Researcher: What surface does this antibody cover on its target, the DUF7352 domain-containing protein from Amycolatopsis? I have the two sequences to hand, with residues counted sequentially along each chain as shown.

Target sequence: MTTIWKYPLEIADRQTLRMPAGARLLTAQLQHGHLTLWAEVDPAAEPEDRTIAIVGTGNPMPVGAAEYLATAQAWVGHLVWHVFEVFS

Starting design, heavy-chain then light-chain: VH: QVQLVQSGAEVKKPGASVKVSCKASGYTSTGYLMNWVRQAPGQGLEWMGWIFAFDGNKNYAQKVQGRVTMTADTSTSTAYMDLRSLRSDDTAVYYCARIQLLKYDEDVSDRYVWGQGTTVTVSS VL: DIVMTQTPLSLSVTPGQPASISCKSSQSLVDSEGITWLYWYLQKPGQPPQLLIYEGSNRFSGVPDRFSGSGSGTDFTLKISRVEAEDVGIYYCMQMYSRPPTFGQGTKVEIK

This is the structural model for those sequences.
């Protein structure tokens, strides 16, 4: 049975999340001032590592194969970040 | 606790440049906004610009646009403000002010921090 | 630019008496999430500015409870319930709602 879990993100060009295998990434947004990712997960699946990249507007795309997930805005829209999953 | 330590006082001649450093100690992340604010003798606070350390996004006050460059070196937790073509009316105390926009598990006191100030005197 | 207008520009207060400083912005400082991007600073003689109130009404760490911030949209007030000698200095309001951030002109508070 699947459910939705949330994962806090740091503002970093790369970071690793440990989540149940086969998780489907849904979106990322600011929640209470913290960048947060939601995923559909099977809690019974074995954990695996997933790599997330964050890119500011105007900066280079992540190195490697990447899939866009979401765009988040902070500080009345003055700061804008694009969230990707990166595959190695 | 996060503290900001700025470089020492500078005396410059008109036409020269000054580069003020602002080093953070304690916990640091790249998700912070570094503001630069100056205060001429006997005057109020004047915002000069900001840089977001993570992505280099920045905004400069119109009055100094074209003469200022703000940078952040995340590997050393140090921000810089480089002001060129100095004039006598650039004489001021220059402050860095760090604002953490994203709420982590840190104390509120670490989200809003000011440096001690750097006096820059421009005289012929 | 958002213009921040403080009144009064100077205030002379008998020790132990209340003080009130007004700050008006040229447009609303409240965002769609309800955050008020208004800040109050005190600058004591010879010192850098120190934060008193963040996000409209929250006292910063270590600030005595005699300081309070209030207000709505464009009209904000800093109150000191009983002024003490250590409260002398220049008070600034500041907005961070739009670029650029802007300061009020300052209110000098002194003891008479």
């Amino acid at each position: 049975m699947t459910t939705i879990w949330k994962y806090p993100l740091e503002i970093a060009d790369r970071q690793t999340l440990r989540m149940p295998a086969g998780a489907r990434l849904l979106t990322a947004q600011l929640q209470h001032g913290h960048l947060t990712l939601w995923a559909e997960v099977d809690p019974a699946a074995e954990p695996e590592d997933r790599t997330i990249a964050i890119v500011g507007t105007g900066n280079p795309m992540p190195v490697g194969a990447a899939e866009y997930l979401a765009t988040a805005q902070a500080w009345v829209g003055h700061l804008v970040w694009h969230v990707f999953e990166v595959f190695s | 606790q996060v503290q900001l330590v700025q470089s020492g006082a500078e005396v410059k001649k008109p036409g020269a440049s000054v580069k003020v450093s602002c080093k953070a100690s304690g916990y640091t992340s790249t998700g912070y906004l570094m503001n630069w604010v100056r205060q001429a003798p006997g005057q109020g606070l004047e915002w000069m610009g900001w840089i977001f350390a993570f992505d280099g996004n920045k905004n400069y006050a119109q009055k100094v646009q074209g003469r200022v460059t703000m940078t952040a070196d995340t590997s050393t937790s140090t921000a810089y403000m480089d002001l060129r073509s100095l004039r006598s009316d650039d004489t001021a105390v220059y402050y860095c002010a760090r604002i953490q926009l994203l709420k982590y598990d840190e104390d509120v006191s670490d989200r809003y921090v000011w440096g001690q100030g750097t006096t820059v005197t421009v005289s012929s | 630019d958002i213009v921040m207008t403080q009144t009064p520009l100077s205030l002379s207060v008998t020790p132990g008496q209340p003080a009130s400083i007004s700050c008006k912005s040229s447009q609303s400082l409240v965002d769609s999430e309800g955050i008020t991007w208004l800040y109050w600073y005190l600058q004591k003689p010879g010192q850098p500015p120190q934060l008193l109130i963040y996000e409209g009404s929250n006292r910063f760490s270590g600030v005595p409870d005699r300081f309070s911030g209030s207000g709505s949209g464009t009209d904000f007030t800093l109150k000191i319930s009983r002024v003490e000698a250590e409260d002398v200095g220049i008070y600034y309001c500041m907005q961070m709602y739009s670029r650029p951030p802007t300061f009020g002109q300052g209110t000098k508070v002194e003891i008479k």

Modeller: It covers a patch where strands and loops meet, with two exposed tryptophans, W75 and W81, at its heart. Around them lie the greasy side chains of I11, L30, I54, V76 and L79, and a more polar rim of E10, D13, G33, H34, N59 and H78. These are in silico predictions: the structures and the binding outcomes alike come from a model's own judgement of the interface, and nothing is measured.

Researcher: How does the starting design sit on that patch?

Modeller: Heavy-chain L33, W50 and L101 pack against target W75, joined from the other side by light-chain W37 and M96. Heavy-chain F52 covers L79 and W81, while heavy-chain F54 nestles among I11, A12, D13, I54 and W81. Heavy-chain L102 reaches I11, L30 and W81. At the rim, heavy-chain K103 pairs backbone to backbone with G33, and light-chain R99 hydrogen-bonds to H78. This design is the first reference.

Researcher: The first mutant joins heavy-chain F52W + N57Y with light-chain S98L. Keep or toss, binding-wise?

Modeller: Toss; predicted binding worsens, and the reference stays. In the reference, F52 lies on target L79 and W81, and the N57 side chain hydrogen-bonds to the backbone of H78 while packing on L79. S98 only grazes H78. The model finds no reliable placement for the mutant, so its new contacts can't be read. One inference is that two larger side chains crowd the surface around L79, but the three mutations aren't separated.

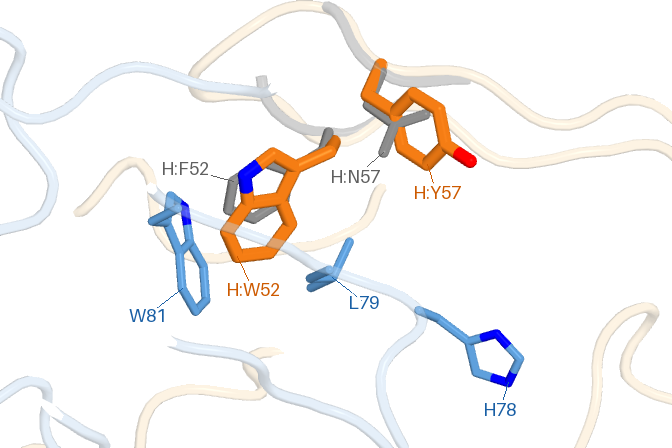
Heavy-chain F52W and N57Y near target residues H78, L79 and W81, with the old side chains in gray, the new ones in orange and the target in blue. Here and below, any dashes link polar atoms that lie close in one sampled model; the text counts only contacts that most of the models share.

Researcher: Does heavy-chain Y104F with light-chain M96L confer improved recognition of the target?

Modeller: No, recognition is predicted to worsen, so the reference is unchanged. Y104 packs on target E10 and H34, and F104 differs only by lacking the hydroxyl. M96 packs on W75 and also bonds to it through its own backbone, something a leucine could in principle still do. Both mutations are mild, the mutant's pose is uncertain, and the known contacts don't explain the loss or say which mutation matters more.

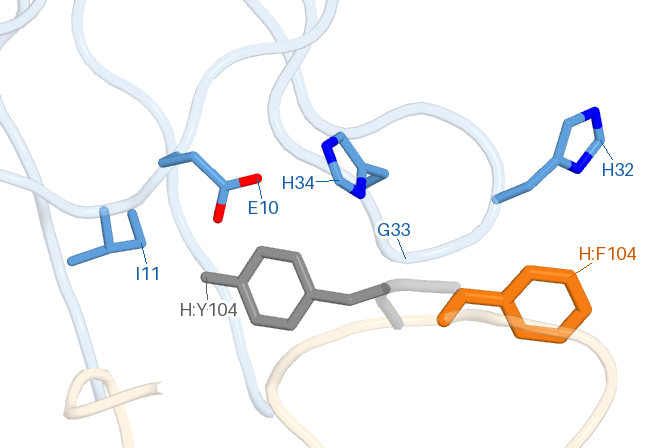
Heavy-chain Y104F, laid onto the earlier design's pose, near target residues E10, I11, H32, G33 and H34.

Researcher: Next is heavy-chain L33I + F54E. How would it change the interaction with the target?

Modeller: It would weaken it, by prediction, and the reference holds. L33 rests on target W75, and isoleucine is a similarly greasy replacement. F54 is the more drastic change: its ring packs on I11, A12, D13, I54 and W81, and glutamate puts a negative charge there instead. That charge probably suits neither the greasy neighbors nor the acidic D13. Still, the mutant has no trustworthy pose, and the two mutations come as a pair.

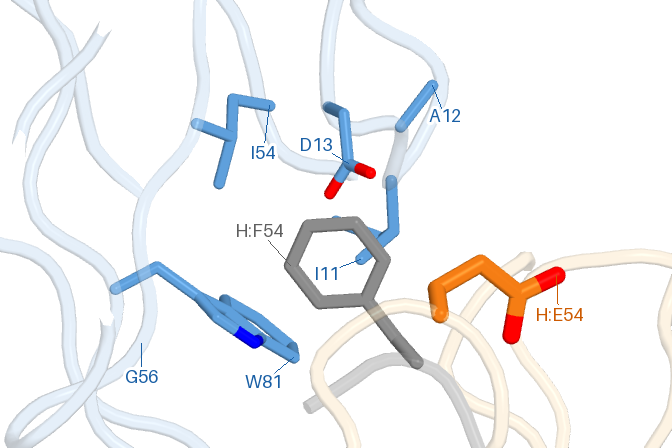
Heavy-chain F54E near target residues I11, A12, D13, I54, G56 and W81.

Researcher: A gentler change at the same place, then: heavy-chain F54Y, together with Y104H. Keep or toss?

Modeller: Toss; binding is predicted to worsen, and the reference remains. Here the model does place the mutant. Y54 still packs on target I11, A12, D13 and I54, and it gains hydrogen bonds to D13 and to the backbones of A12, D13 and I54. But it no longer packs on W81. H104 hydrogen-bonds to H34 and gives up its packing on E10. Elsewhere, heavy-chain N57 loses its bond to the backbone of H78, while light-chain D31 picks up packing on V76. The added polar contacts apparently don't make up for what is lost, though the blame can't be divided between the two mutations.

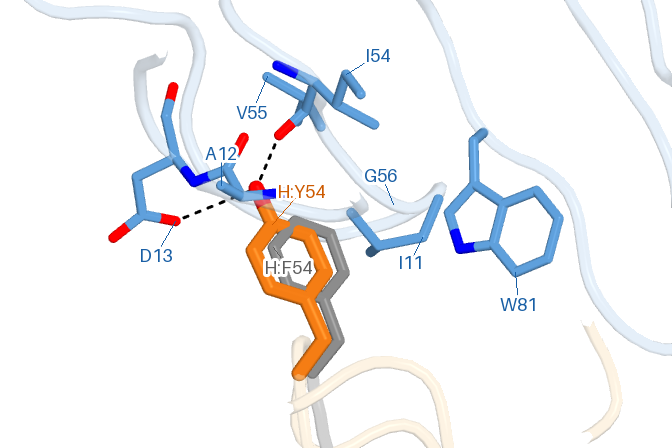
Heavy-chain F54Y near target residues I11, A12, D13, I54, V55, G56 and W81.

Researcher: Does heavy-chain N57S with light-chain W37F + R99K confer improved recognition?

Modeller: No, predicted recognition worsens, and the reference is kept. S57 has no lasting contact with the target, so both the bond to the H78 backbone and the packing on L79 disappear. F37 keeps its place on W75 and V76. K99 packs on W75 and H78 but lacks the hydrogen bond that R99 makes to H78. The likeliest reading is that serine is too short to do asparagine's work, with the lost arginine bond perhaps adding to the damage.

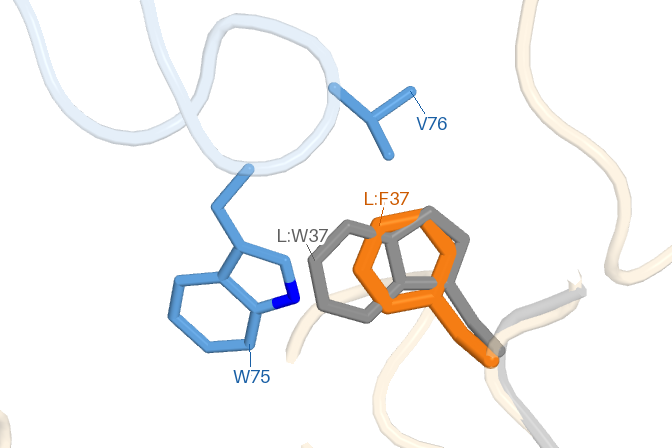
Light-chain W37F near target residues W75 and V76.

Researcher: Heavy-chain F52S stands alone. How would it change the interaction with the target?

Modeller: It would weaken it, according to the prediction, so the reference stands. F52 lays an aromatic ring over target L79 and W81. Serine is small and polar, and probably leaves that greasy surface poorly covered. The model can't settle on a pose for the mutant, but with a single mutation the predicted loss belongs to this position.

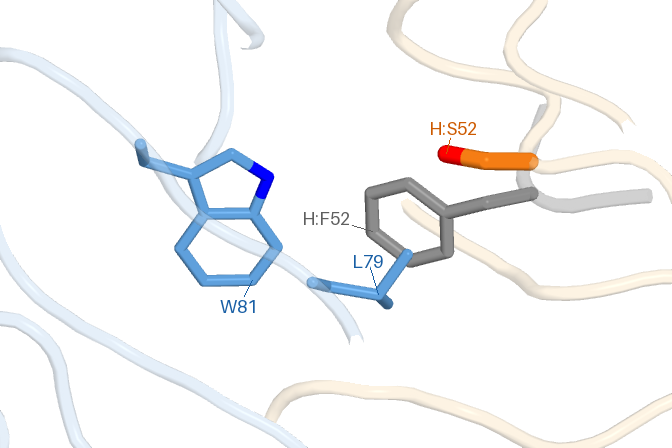
Heavy-chain F52S near target residues L79 and W81.

Researcher: What about the heavy-chain triple G31L + F52W + L102Y: keep or toss?

Modeller: Toss; the prediction is for worse binding, and the reference is still the starting design. G31 merely skims target I11. F52 covers L79 and W81, and L102 packs on I11, L30 and W81. All three replacements are bulkier, so crowding is a reasonable suspicion. It stays a suspicion, because the mutant's pose is unreliable and none of the three is tested by itself here.

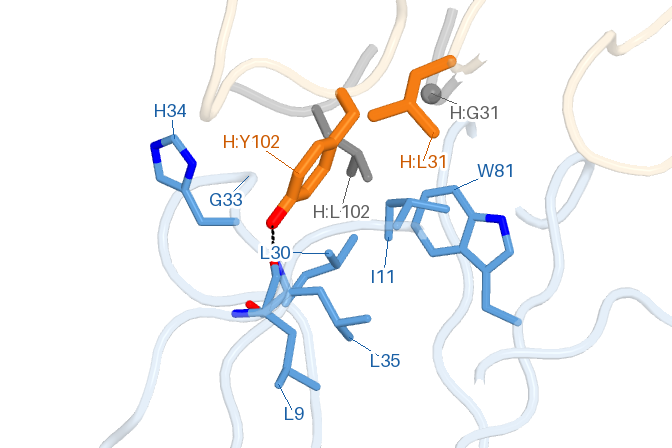
Heavy-chain G31L and L102Y near target residues L9, I11, L30, G33, H34, L35 and W81.

Researcher: Does heavy-chain L33Y confer improved recognition of the target?

Modeller: No, recognition is predicted to become far worse, and the reference doesn't move. L33 packs on target W75, in the middle of the interface. Tyrosine is larger and carries a polar hydroxyl, and it probably doesn't fit the space leucine fills. The model offers no dependable pose to show where it goes instead.

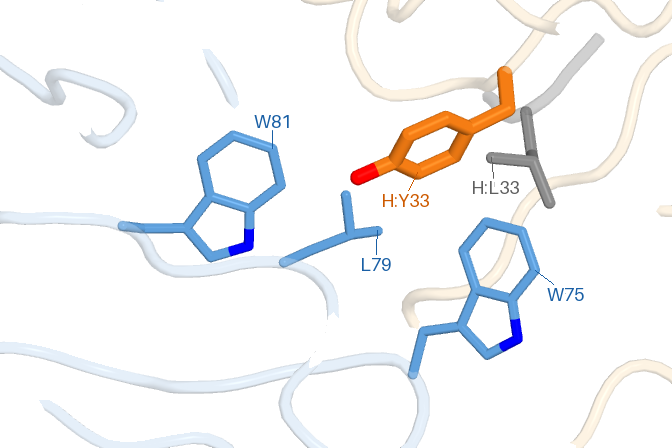
Heavy-chain L33Y near target residues W75, L79 and W81.

Researcher: Back to position 52, with heavy-chain F52Y alone. How would it change the interaction?

Modeller: It would strengthen it, by prediction, and this mutant becomes the new reference. Y52 keeps the packing on target L79 and W81 and adds a hydrogen bond to W81. Nearby, heavy-chain L102 gains packing on G33 and Y104 gains packing on I11. There are costs: W50 loses L79, F54 loses D13, and N57 loses its bond to the H78 backbone. The gain probably comes from keeping the aromatic ring while adding a polar group that finds a partner.

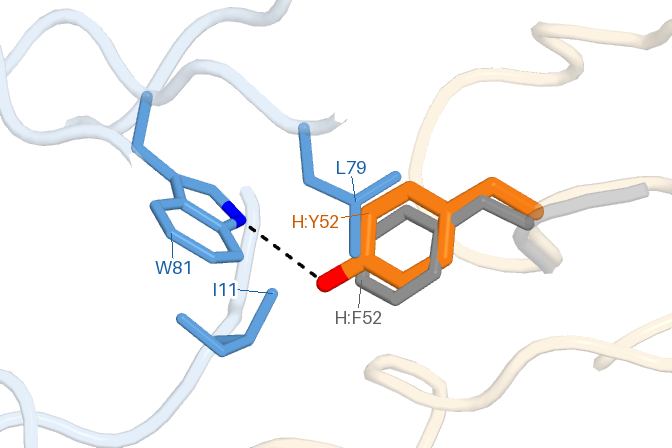
Heavy-chain F52Y near target residues I11, L79 and W81.

Researcher: With Y52 in place, heavy-chain D55N: keep or toss?

Modeller: Toss; predicted binding worsens, and the Y52 design stays the reference. D55 bonds to target N59 through its own backbone. In the mutant that bond is gone, and N55 makes only glancing contact with G56 and N59. Losing the bond is the plausible reason, since the new side chain gains nothing firm in return.

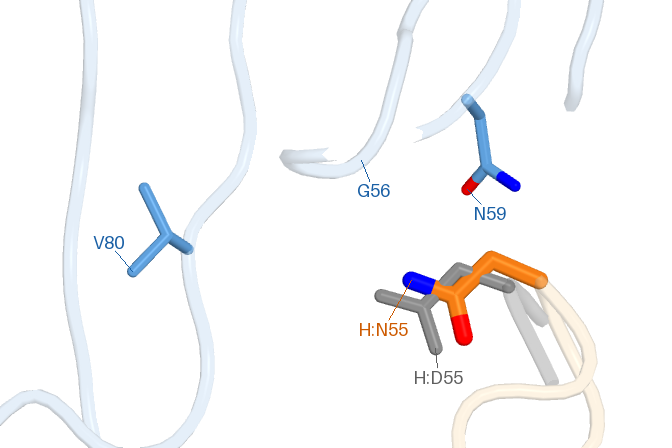
Heavy-chain D55N near target residues G56, N59 and V80.

Researcher: Does light-chain E33D confer improved recognition?

Modeller: No; recognition is predicted to be about the same, so the reference carries on. Neither E33 nor D33 has a steady contact with the target, and both are negatively charged. A change this small, away from the contacts, would be expected to matter little.

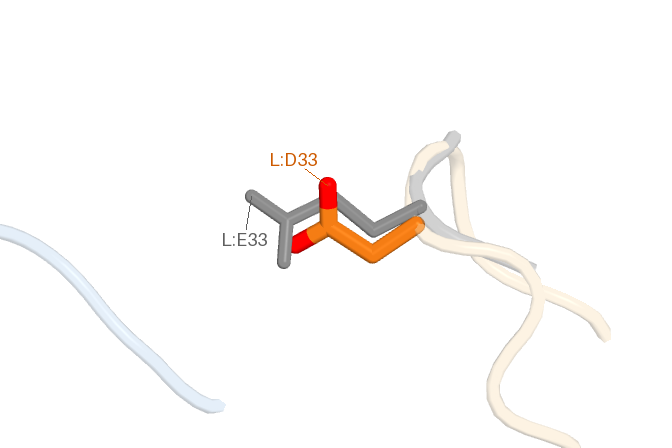
Light-chain E33D, with no target residue close enough to be drawn.

Researcher: Heavy-chain L33F puts a ring at position 33 without the hydroxyl. How would it change the interaction with the target?

Modeller: It would weaken it greatly, by prediction, and the reference is retained. L33 still packs on target W75 here. Phenylalanine is as greasy as leucine, so polarity can't be the whole story at this position. Size is the likelier problem, because both aromatic replacements fare far worse. Once more, the mutant has no pose worth reading in detail.

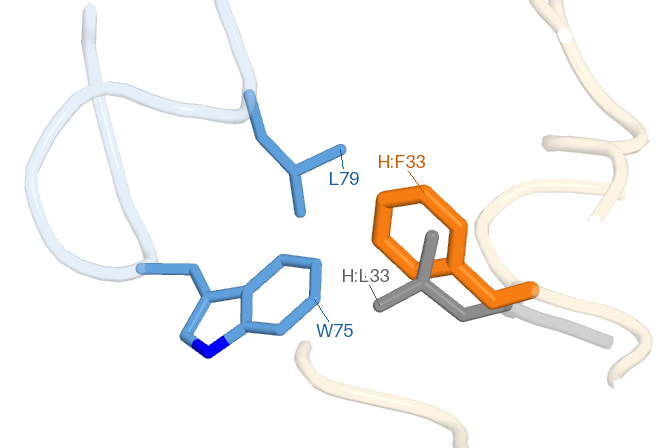
Heavy-chain L33F near target residues W75 and L79.

Researcher: Now heavy-chain D55N returns, joined by light-chain Y97F + P100S. Keep or toss?

Modeller: Keep; binding is predicted to improve, and this triple mutant is the new reference. This time N55 hydrogen-bonds to target N59 and packs on it. F97 does what Y97 did, packing on V76 and bonding to H78 through its backbone, so the lost hydroxyl costs no listed contact. Position 100 has no steady contact before or after. Light-chain D31 gains packing on V76, while heavy-chain L101 loses L79. D55N alone is predicted to hurt, so the benefit depends on the company it keeps, and the contacts don't show how the light-chain mutations help.

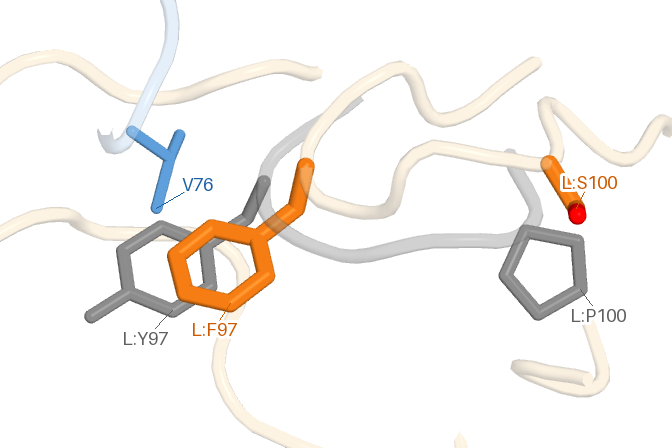
Light-chain Y97F and P100S near target residue V76.

Researcher: Does heavy-chain L101Y + K103G confer improved recognition of the target?

Modeller: No, recognition is predicted to worsen, and the triple mutant remains the reference. L101 packs on target W75, whereas Y101 turns up against G33 instead. K103 pairs backbone to backbone with G33 and packs on it, but G103 only brushes G33 and H34. Glycine has no side chain to pack and is more flexible, which may loosen this stretch. Either mutation could carry the loss.

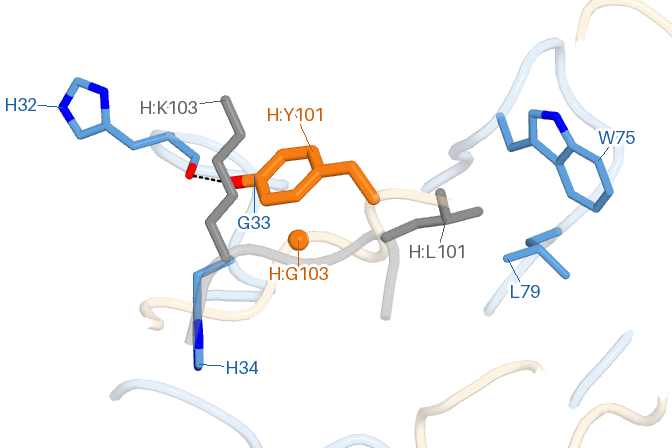
Heavy-chain L101Y and K103G near target residues H32, G33, H34, W75 and L79.

Researcher: The last mutant is heavy-chain D107S with light-chain P101L. How would it change the interaction?

Modeller: It would strengthen it, by prediction, and it becomes the reference. Heavy-chain position 107 has no steady contact with the target, either as D or as S. Light-chain P101 has none either, but L101 packs on target W75. That new greasy contact is the visible candidate for the gain, though a contribution from D107S can't be excluded.

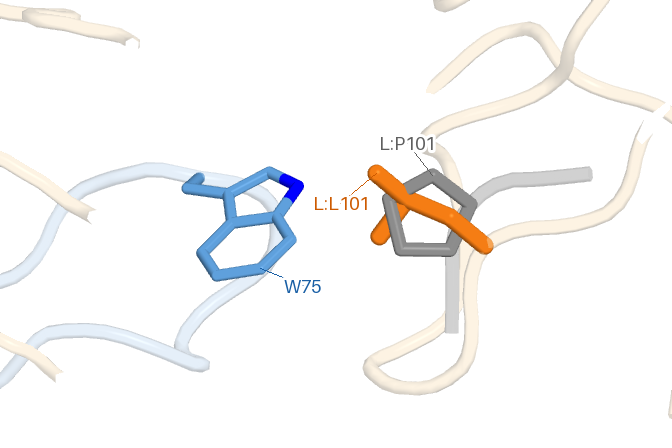
Light-chain P101L near target residue W75.

Researcher: So which design is the overall best, and how far is it from the start?

Modeller: This last one. It carries heavy-chain F52Y + D55N + D107S and light-chain Y97F + P100S + P101L, and it is predicted to bind far better than the starting design.

Final design, heavy-chain then light-chain: VH: QVQLVQSGAEVKKPGASVKVSCKASGYTSTGYLMNWVRQAPGQGLEWMGWIYAFNGNKNYAQKVQGRVTMTADTSTSTAYMDLRSLRSDDTAVYYCARIQLLKYDESVSDRYVWGQGTTVTVSS VL: DIVMTQTPLSLSVTPGQPASISCKSSQSLVDSEGITWLYWYLQKPGQPPQLLIYEGSNRFSGVPDRFSGSGSGTDFTLKISRVEAEDVGIYYCMQMFSRSLTFGQGTKVEIK

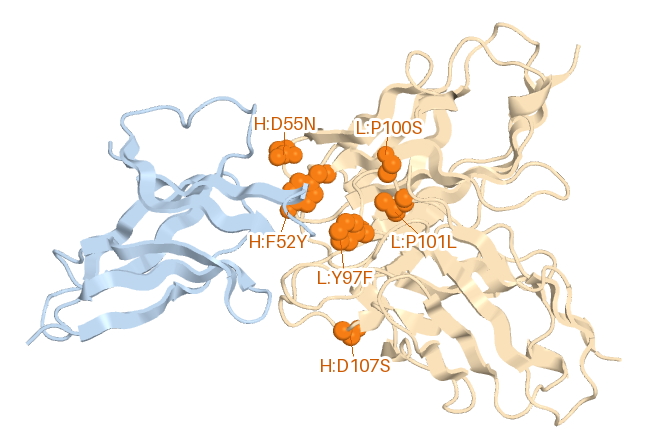
The whole final complex, with the target in pale blue, the binder in pale orange and the side chains that differ from the start as orange spheres.

Researcher: What does this target want from a binder, then?

Modeller: The predictions favor greasy cover over W75 first. Heavy-chain L33, W50 and L101 supply it together with light-chain W37, M96 and L101. Heavy-chain position 33 wants leucine: tyrosine and phenylalanine are both predicted to be far worse, and isoleucine loses too, though only alongside F54E.

Over L79 and W81, heavy-chain position 52 wants an aromatic ring with a polar tip. Tyrosine beats phenylalanine, serine fails alone, and tryptophan appears only in losing combinations. Next door, F54 is best left as phenylalanine, since glutamate and tyrosine both lose, each with a partner mutation.

The rim wants well-placed polar contacts. Heavy-chain N55 can bond to target N59, but D55N helps only in the company of the light-chain changes. Heavy-chain N57 also bonds to N59 in the final design, and its replacements by tyrosine and serine both sit in losing mutants. Heavy-chain K103 holds the backbone of G33, and Y104 reaches L9, E10, I11 and H34; changes at either accompany losses, without being isolated.

What the predictions advise against is bulk at heavy-chain position 33, a small polar residue at 52 and, more tentatively, a charge at 54. Whether the final design really binds remains unknown until it is measured.